The target was a DUF2004 domain-containing protein from Bacillota.

Target sequence: MYIAFGRRVVDSEEVRNTIVDNSEFRIVKDMSKGSKREDIVAFNLSIDIGILREVLEDDYDLNQLSEDELFEEYLSLAEELATDIEEFCPDESLIDIKAYKLDESDNDIKLVMVIAHEELGEPKLRDVMKRLLTQVE

Starting nanobody, numbered sequentially along its chain: QVQLQESGGGLVQAGGSLRLSCAASGFTVGSSDMGWYRQAPGKEREFVAWIRLGGRTNYADSVKGRFTISRDNAKNTVYLQMNSLKPEDTAVYYCARKKYGRYGGEIYWGQGTQVTVSS

Modelled complex:
Amino acid sequence: MYIAFGRRVVDSEEVRNTIVDNSEFRIVKDMSKGSKREDIVAFNLSIDIGILREVLEDDYDLNQLSEDELFEEYLSLAEELATDIEEFCPDESLIDIKAYKLDESDNDIKLVMVIAHEELGEPKLRDVMKRLLTQVE
Amino acid sequence: QVQLQESGGGLVQAGGSLRLSCAASGFTVGSSDMGWYRQAPGKEREFVAWIRLGGRTNYADSVKGRFTISRDNAKNTVYLQMNSLKPEDTAVYYCARKKYGRYGGEIYWGQGTQVTVSS
């Protein structure tokens, strides 16, 4: 899907492939159409809990964390790992990332990632993220 | 205490092979991104290879097809198998760790091991 990006066009499929090839994340869905804009690349991402648990075990005895504490650690770590994707985004990108769910049936953390040209500005990007978060379960 | 100890460097003729080892302690190698960088005298340290949390590997273009990064979780060790060595591969090779999570964002470097490739 071709997306306006400053004075150029980016293909959301190529961005998708770059994320998959260079990270631990899976693409659940291309959400770019859900933005109702021509200048937003957006994805529903996931990352396996097993990866997150292995990392956390260096710092914690996971059996001593409450369910709420463990949940917050999963979300925080998933967002940290997702921030590294910025390295592989198109030049002059502005990104926002929100982990929103521990999916027990898939055993993963679900996130939304939004990518736009920096000219969009952070306030508008956050508004787009809020819209997209209403479209996920 | 986190420690990274490189070994396996040395002098080798062009076309030869070496295997570098990075023995880690204080953490589990499978819980971090682990990699190799190299630095020739008077040059900036440059990326060689990574092995990521999920086992995915990445290589610098200059070494693709010749070098292989791997890890052995039982020995808590990361390896760099270097084949078809060239004089331009001459450098000090550093093991690198990128930790995530608590106290993350820090890259920890080993002491380095010298590789010298003669023509």
């Amino acid at each position: 899907m071709y997306i306006a990006f400053g004075r150029r066009v980016v293909d959301s499929e190529e961005v998708r492939n770059t994320i998959v090839d260079n990270s631990e994340f899976r693409i659940v869905k291309d959400m770019s159409k859900g933005s109702k804009r021509e200048d937003i690349v957006a994805f529903n991402l996931s990352i396996d809990i097993g990866i997150l648990r292995e990392v956390l075990e260096d710092d914690y005895d996971l059996n001593q964390l409450s369910e709420d504490e463990l949940f917050e650690e999963y979300l925080s770590l998933a967002e940290e790992l997702a921030t590294d994707i910025e390295e592989f985004c198109p030049d002059e990108s502005l990104i926002d990332i929100k982990a929103y769910k521990l999916d027990e049936s898939d055993n993963d953390i679900k996130l939304v990632m939004v990518i736009a040209h920096e000219e969009l500005g952070e306030p508008k990007l956050r508004d787009v993220m809020k819209r997209l978060l209403t479209q996920v379960e | 205490q986190v420690q990274l100890q490189e070994s396996g460097g040395g002098l080798v003729q062009a076309g030869g092979s070496l295997r570098l080892s990075c023995a880690a302690s204080g953490f589990t190698v499978g819980s971090s991104d682990m990699g190799w960088y190299r630095q020739a005298p008077g040059k900036e340290r440059e990326f060689v290879a990574w092995i990521r949390l999920g086992g995915r590997t990445n290589y610098a273009d200059s070494v693709k097809g010749r070098f292989t990064i791997s890890r052995d979780n039982a020995k808590n060790t990361v390896y760099l198998q270097m084949n078809s060595l060239k004089p331009e591969d001459t450098a000090v090779y550093y093991c690198a760790r990128k930790k995530y999570g608590r106290y993350g964002g820090e890259i920890y470097w080993g002491q380095g091991t010298q590789v010298t490739v003669s023509s």

All structures and binding outcomes described here were computed, and none was measured.

The first trial put valine in place of Tyr100 in the nanobody's CDR3, and predicted affinity decreased sharply. The tyrosine had rested against target Glu80 and Leu81 and hydrogen-bonded to Asp84. The variant could not be placed reliably, but short, nonpolar valine probably lacked both the reach and the hydrogen-bond donor this site favored. The starting design remained the parent.

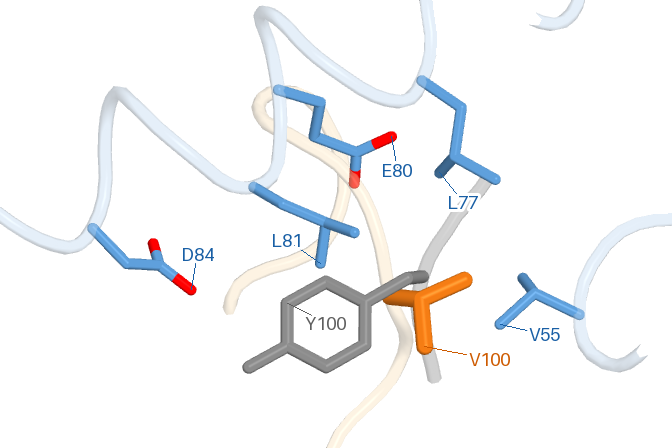
Valine (orange) in place of binder Tyr100 (gray), overlaid on the parent's pose, with target Glu80, Leu81 and Asp84 in blue. In every panel, a dashed line is a polar contact in that particular model; some don't hold up in repeat predictions, and the text doesn't count them.

Asparagine in place of Arg97 and lysine in place of Tyr100, both in CDR3, together ranked far worse than the parent. Arg97 had formed a salt bridge with target Asp58, so the pair removed a charged partner as well as the tyrosine ring. No dependable pose showed whether lysine could reach target Asp84, and neither substitution could be blamed alone.

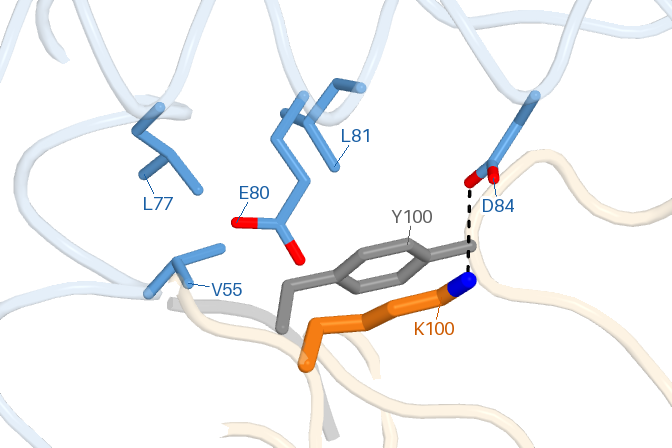
Lysine in place of binder Tyr100, with target Glu80, Leu81 and Asp84.

With histidine in place of Lys98 in CDR3, the nanobody was less likely to bind, by the model. Lys98 had made a salt bridge with target Asp84. The new contacts were uncertain, but histidine, being shorter and mostly uncharged, was presumably a poorer partner for a carboxylate.

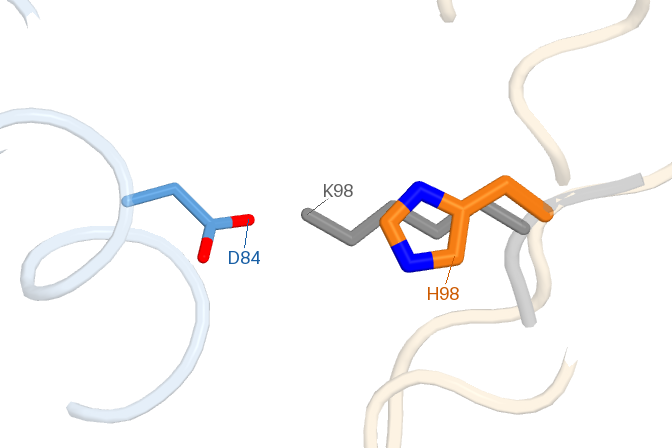
Histidine in place of binder Lys98, with target Asp84.

The next trial combined lysine in place of Phe27 in CDR1 with tryptophan in place of Arg102 in CDR3, and was predicted to be very damaging. Phe27 had only grazed target Asp58, whereas Arg102 had lain against target Asp59 and made a backbone hydrogen bond to it. A bulky, neutral ring may have suited that acidic area poorly, though the variant gave no clear pose and the two effects could not be separated.

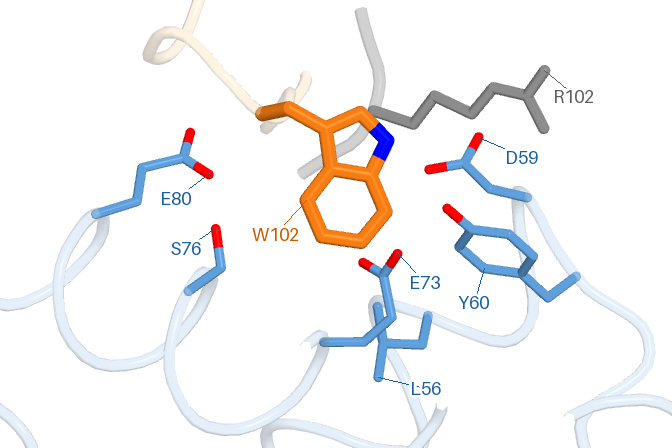
Tryptophan in place of binder Arg102, overlaid on the parent's pose, with target Asp59, Tyr60 and Glu73.

Asparagine in place of Phe27, paired with lysine in place of Gly105 in CDR3, was expected to reduce affinity greatly. The contacts did not explain this: Phe27 had just brushed target Asp58, Gly105 had no consistent partner, and the variant's placement was unresolved. Either original residue may have helped to shape its loop.

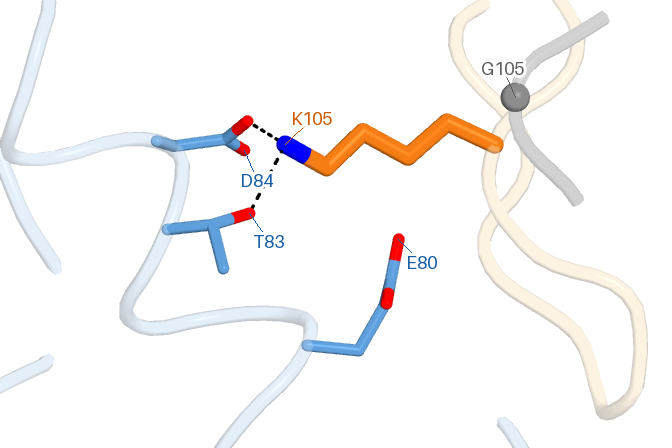
Lysine in place of binder Gly105, with target Glu80, Thr83 and Asp84.

Tyrosine in place of Lys98 in CDR3 ranked worse than the parent. Like histidine, it gave no trustworthy pose. Tyrosine can donate a hydrogen bond but cannot reproduce the salt bridge to target Asp84, so both results suggested that a flexible, positive side chain was useful here.

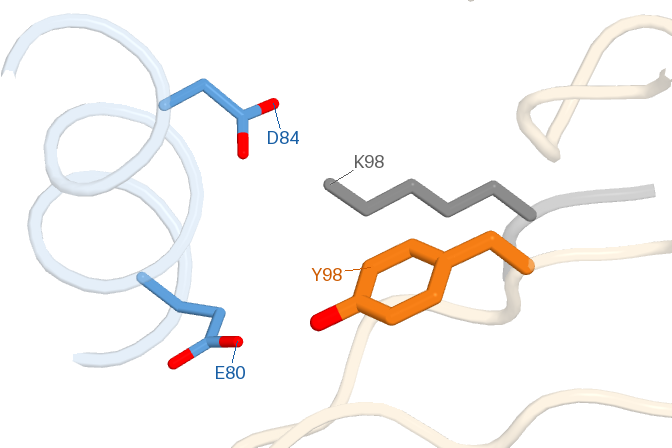
Tyrosine in place of binder Lys98, with target Glu80 and Asp84.

When CDR1 received arginine in place of Gly30 and tryptophan in place of Ser31, predicted affinity decreased. Gly30 had made only glancing contact with target Glu54, while Ser31 had sat against that glutamate and hydrogen-bonded to target Asp58. Two large side chains may have crowded this close approach, although their positions could not be established.

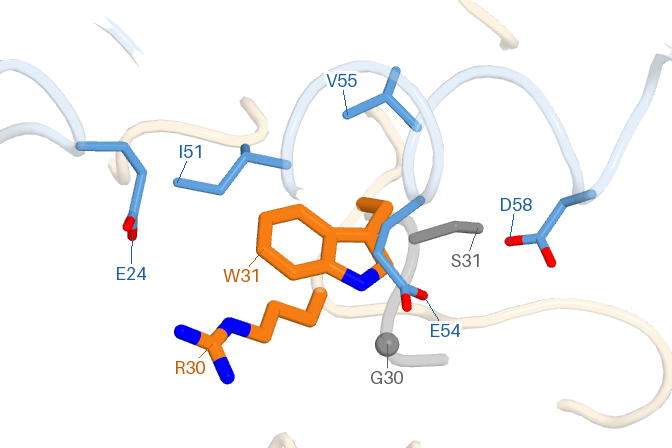
Arginine and tryptophan in place of binder Gly30 and Ser31, with target Glu54, Val55 and Asp58.

Tyrosine in place of Lys99 in CDR3 made the nanobody far less likely to bind, by the model. The lysine had formed a salt bridge with target Asp59, and no convincing complex emerged without it. Loss of that charge pair was the simplest interpretation.

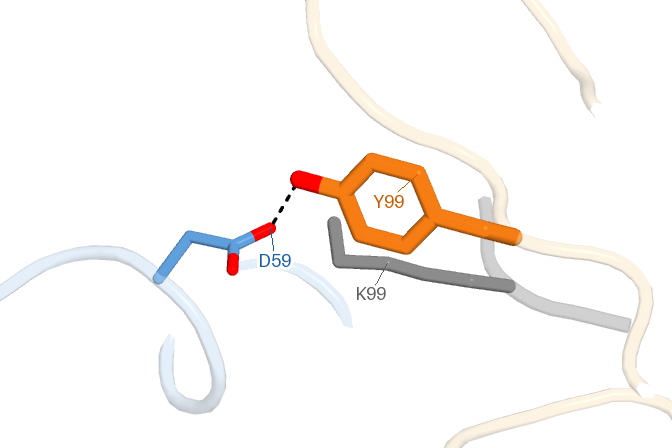
Tyrosine in place of binder Lys99, with target Asp59.

In CDR2, tryptophan in place of Arg52 together with proline in place of Arg56 was predicted to be damaging. Arg52 had scarcely reached target Glu24, but Arg56 had hydrogen-bonded to the backbone of target Ser23. Proline cannot donate such a bond and restricts loop geometry, which may have contributed. With the pose uncertain, the tryptophan could also have been responsible.

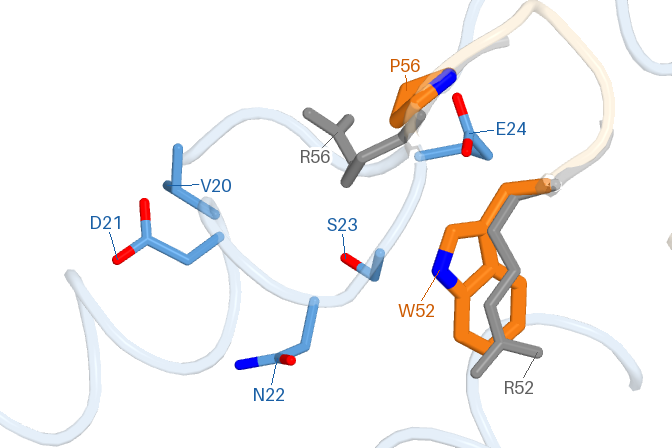
Tryptophan and proline in place of binder Arg52 and Arg56, overlaid on the parent's pose, with target Asn22, Ser23 and Glu24.

Tyrosine in place of Gly30 in CDR1, combined with valine in place of Tyr100 in CDR3, ranked far worse. No reliable pose resulted. Valine, which cannot hydrogen-bond to target Asp84 through its side chain, had already ranked far worse alone, so this trial said little about a tyrosine near target Glu54.

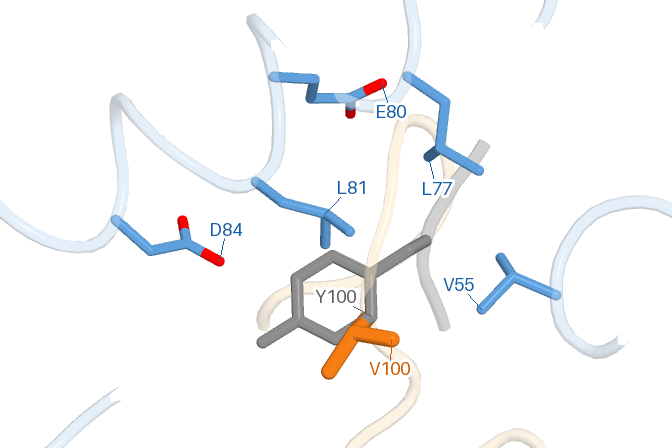
Valine in place of binder Tyr100, with target Leu77, Glu80, Leu81 and Asp84.

With asparagine in place of Gly30 in CDR1 and histidine in place of Arg52 in CDR2, predicted affinity increased. Asn30 hydrogen-bonded to target Glu54, which glycine had merely skimmed, while His52 stayed as marginal to target Glu24 as arginine had been. Nearby, binder Arg56 gained contact with target Asn22 and a hydrogen bond to its backbone. The added bonds plausibly explained the gain, although neither substitution was tested alone. Both were carried forward in the new parent.

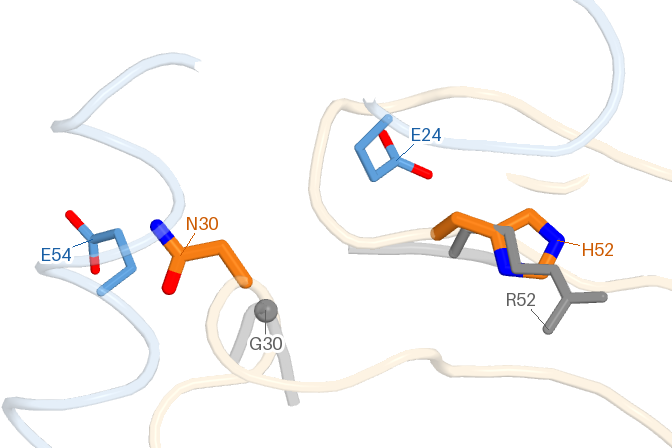
Asparagine and histidine in place of binder Gly30 and Arg52, with target Glu24 and Glu54.

Arginine in place of Ser31 in CDR1 was expected to reduce affinity substantially relative to this parent. Serine's small hydroxyl had hydrogen-bonded to target Asp58, and the arginine variant found no settled pose. A complementary charge apparently could not make up for so much extra bulk.

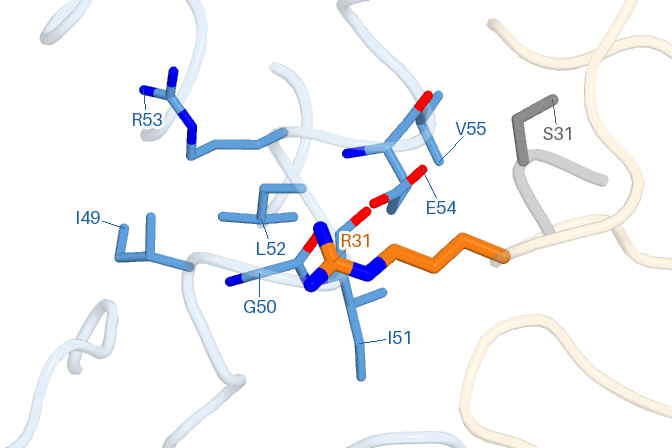
Arginine in place of binder Ser31, overlaid on the parent's pose, with target Ile51, Glu54 and Val55.

Leucines in place of both Gly55 and Arg56 in CDR2 were predicted to be severely damaging. Gly55 had no lasting target contact, but Arg56 had lain along target Asn22 and Ser23, hydrogen-bonded to their backbones and formed a salt bridge with Glu24. A leucine side chain offers none of those polar interactions, a likely cost. The variant's pose was unclear, and losing glycine's flexibility may also have mattered.

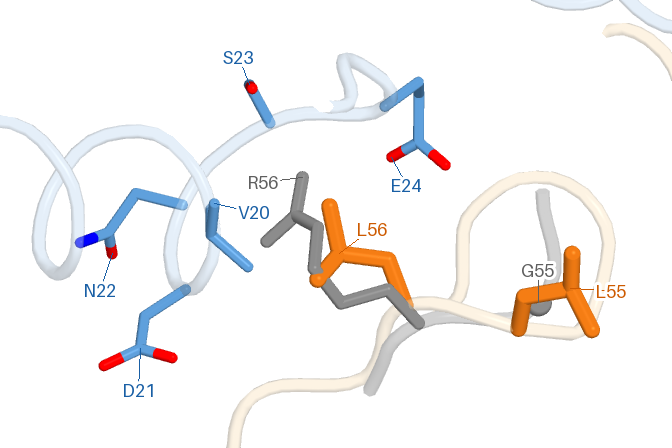
Leucines in place of binder Gly55 and Arg56, overlaid on the parent's pose, with target Asn22, Ser23 and Glu24.

Another CDR2 trial, phenylalanine in place of Leu53 with leucine in place of Gly55, ranked far worse. Leu53 had nestled against target Glu24 and the hydrophobic Ile51, Val55 and Leu81. The new contacts could not be assigned, and a rigid ring may have fitted that patch badly. However, this trial and the previous one shared leucine at binder position 55, which could have harmed both.

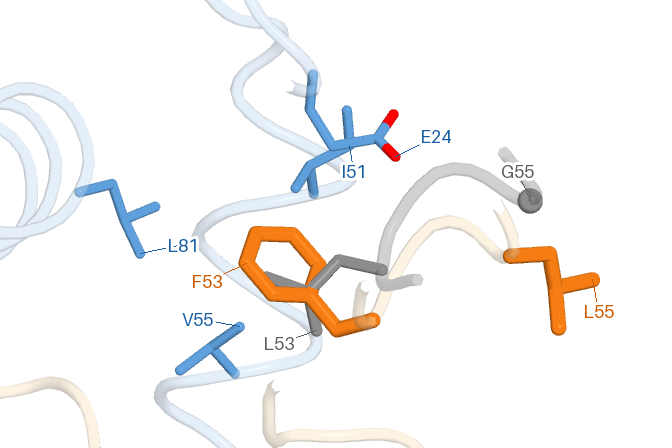
Phenylalanine and leucine in place of binder Leu53 and Gly55, with target Ile51, Val55 and Leu81.

Threonine in place of Ser31 in CDR1 and serine in place of Arg102 in CDR3 left the nanobody much less likely to bind, by the model. Thr31 kept the hydrogen bond to target Asp58 and leaned on Glu54 and Val55. Ser102 hydrogen-bonded to target Tyr60, whereas arginine had engaged target Asp59. The pose also shifted, bringing binder Phe27 and Thr28 onto target Asp58 and binder Arg56 onto target Glu87. Meanwhile, binder Asn30 lost its bond to target Glu54, and binder Leu53 left target Ile51 and Val55. Those losses seemingly outweighed the new contacts.

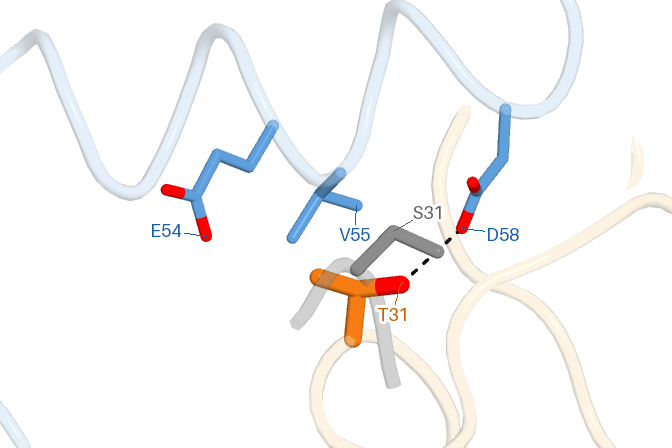
Threonine in place of binder Ser31, with target Glu54, Val55 and Asp58.

With tryptophan in place of His52 in CDR2, predicted affinity decreased steeply. Histidine had hardly touched target Glu24, so lost contacts offered little explanation. Neither variant with tryptophan here could be positioned with confidence, suggesting that its broad double ring was harder to accommodate than histidine or flexible arginine.

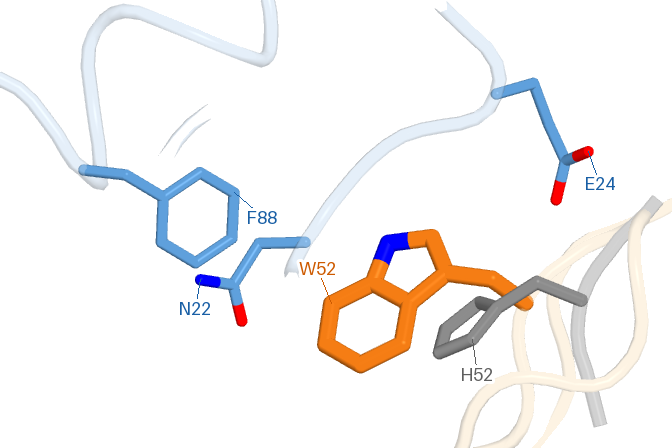
Tryptophan in place of binder His52, with target Asn22, Glu24 and Phe88.

Arginine in place of Tyr100 in CDR3 was predicted to be advantageous. It preserved the packing against target Leu81 and exchanged the hydrogen bond to Asp84 for a salt bridge. Further along the loop, binder Tyr103 settled against target Asp59 as binder Arg102 lost its packing and backbone bond there. Arginine probably supplied the reach and polar tip that valine lacked, while adding charge. Lysine had been tried here only alongside the loss of binder Arg97, so its result did not rule out a positive residue. This substitution was kept.

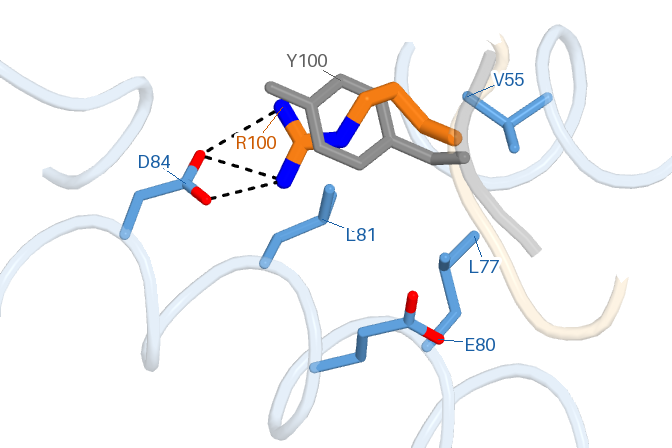
Arginine in place of binder Tyr100, with target Glu80, Leu81 and Asp84.

The best design overall carried Asn30, His52 and Arg100. It ranked far better than the start, and its interface was predicted with moderate confidence.

Its sequence: QVQLQESGGGLVQAGGSLRLSCAASGFTVNSSDMGWYRQAPGKEREFVAWIHLGGRTNYADSVKGRFTISRDNAKNTVYLQMNSLKPEDTAVYYCARKKRGRYGGEIYWGQGTQVTVSS

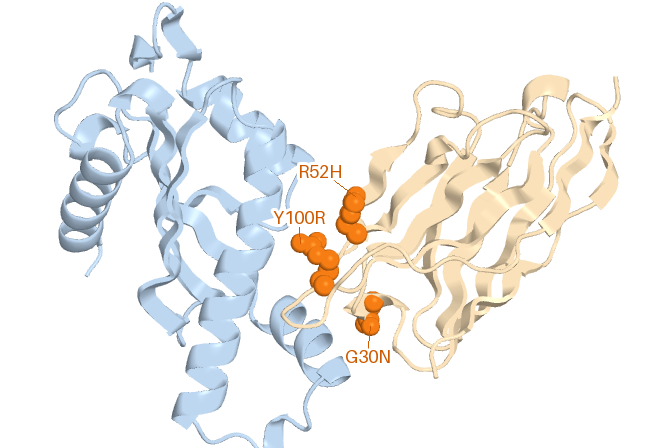
The whole final complex, with the target pale blue, the binder pale orange and the side chains of binder Asn30, His52 and Arg100 as orange spheres.

The predictions favored a binder that met this target's acidic surface with long, positive side chains. In CDR3, Arg97, Lys99, Arg100 and Arg102 paired with target Asp58, Asp59, Asp84 and Glu73, respectively. Binder Lys98 was also preferred to histidine or tyrosine, although its salt bridge was absent from the final interface. In CDR2, Leu53 covered the hydrophobic patch of target Ile51, Val55 and Leu81, while binder Arg56 held the target loop from Asn22 to Glu24. CDR1 did best with small hydrogen-bonding residues, Asn30 for target Glu54 and Ser31 for target Asp58.

The predictions disfavored valine at binder position 100, tyrosine at 99, arginine at 31 and tryptophan at 52. Replacing binder Phe27, Gly55 or Gly105 also looked risky despite their sparse contacts, though that evidence came only from paired substitutions.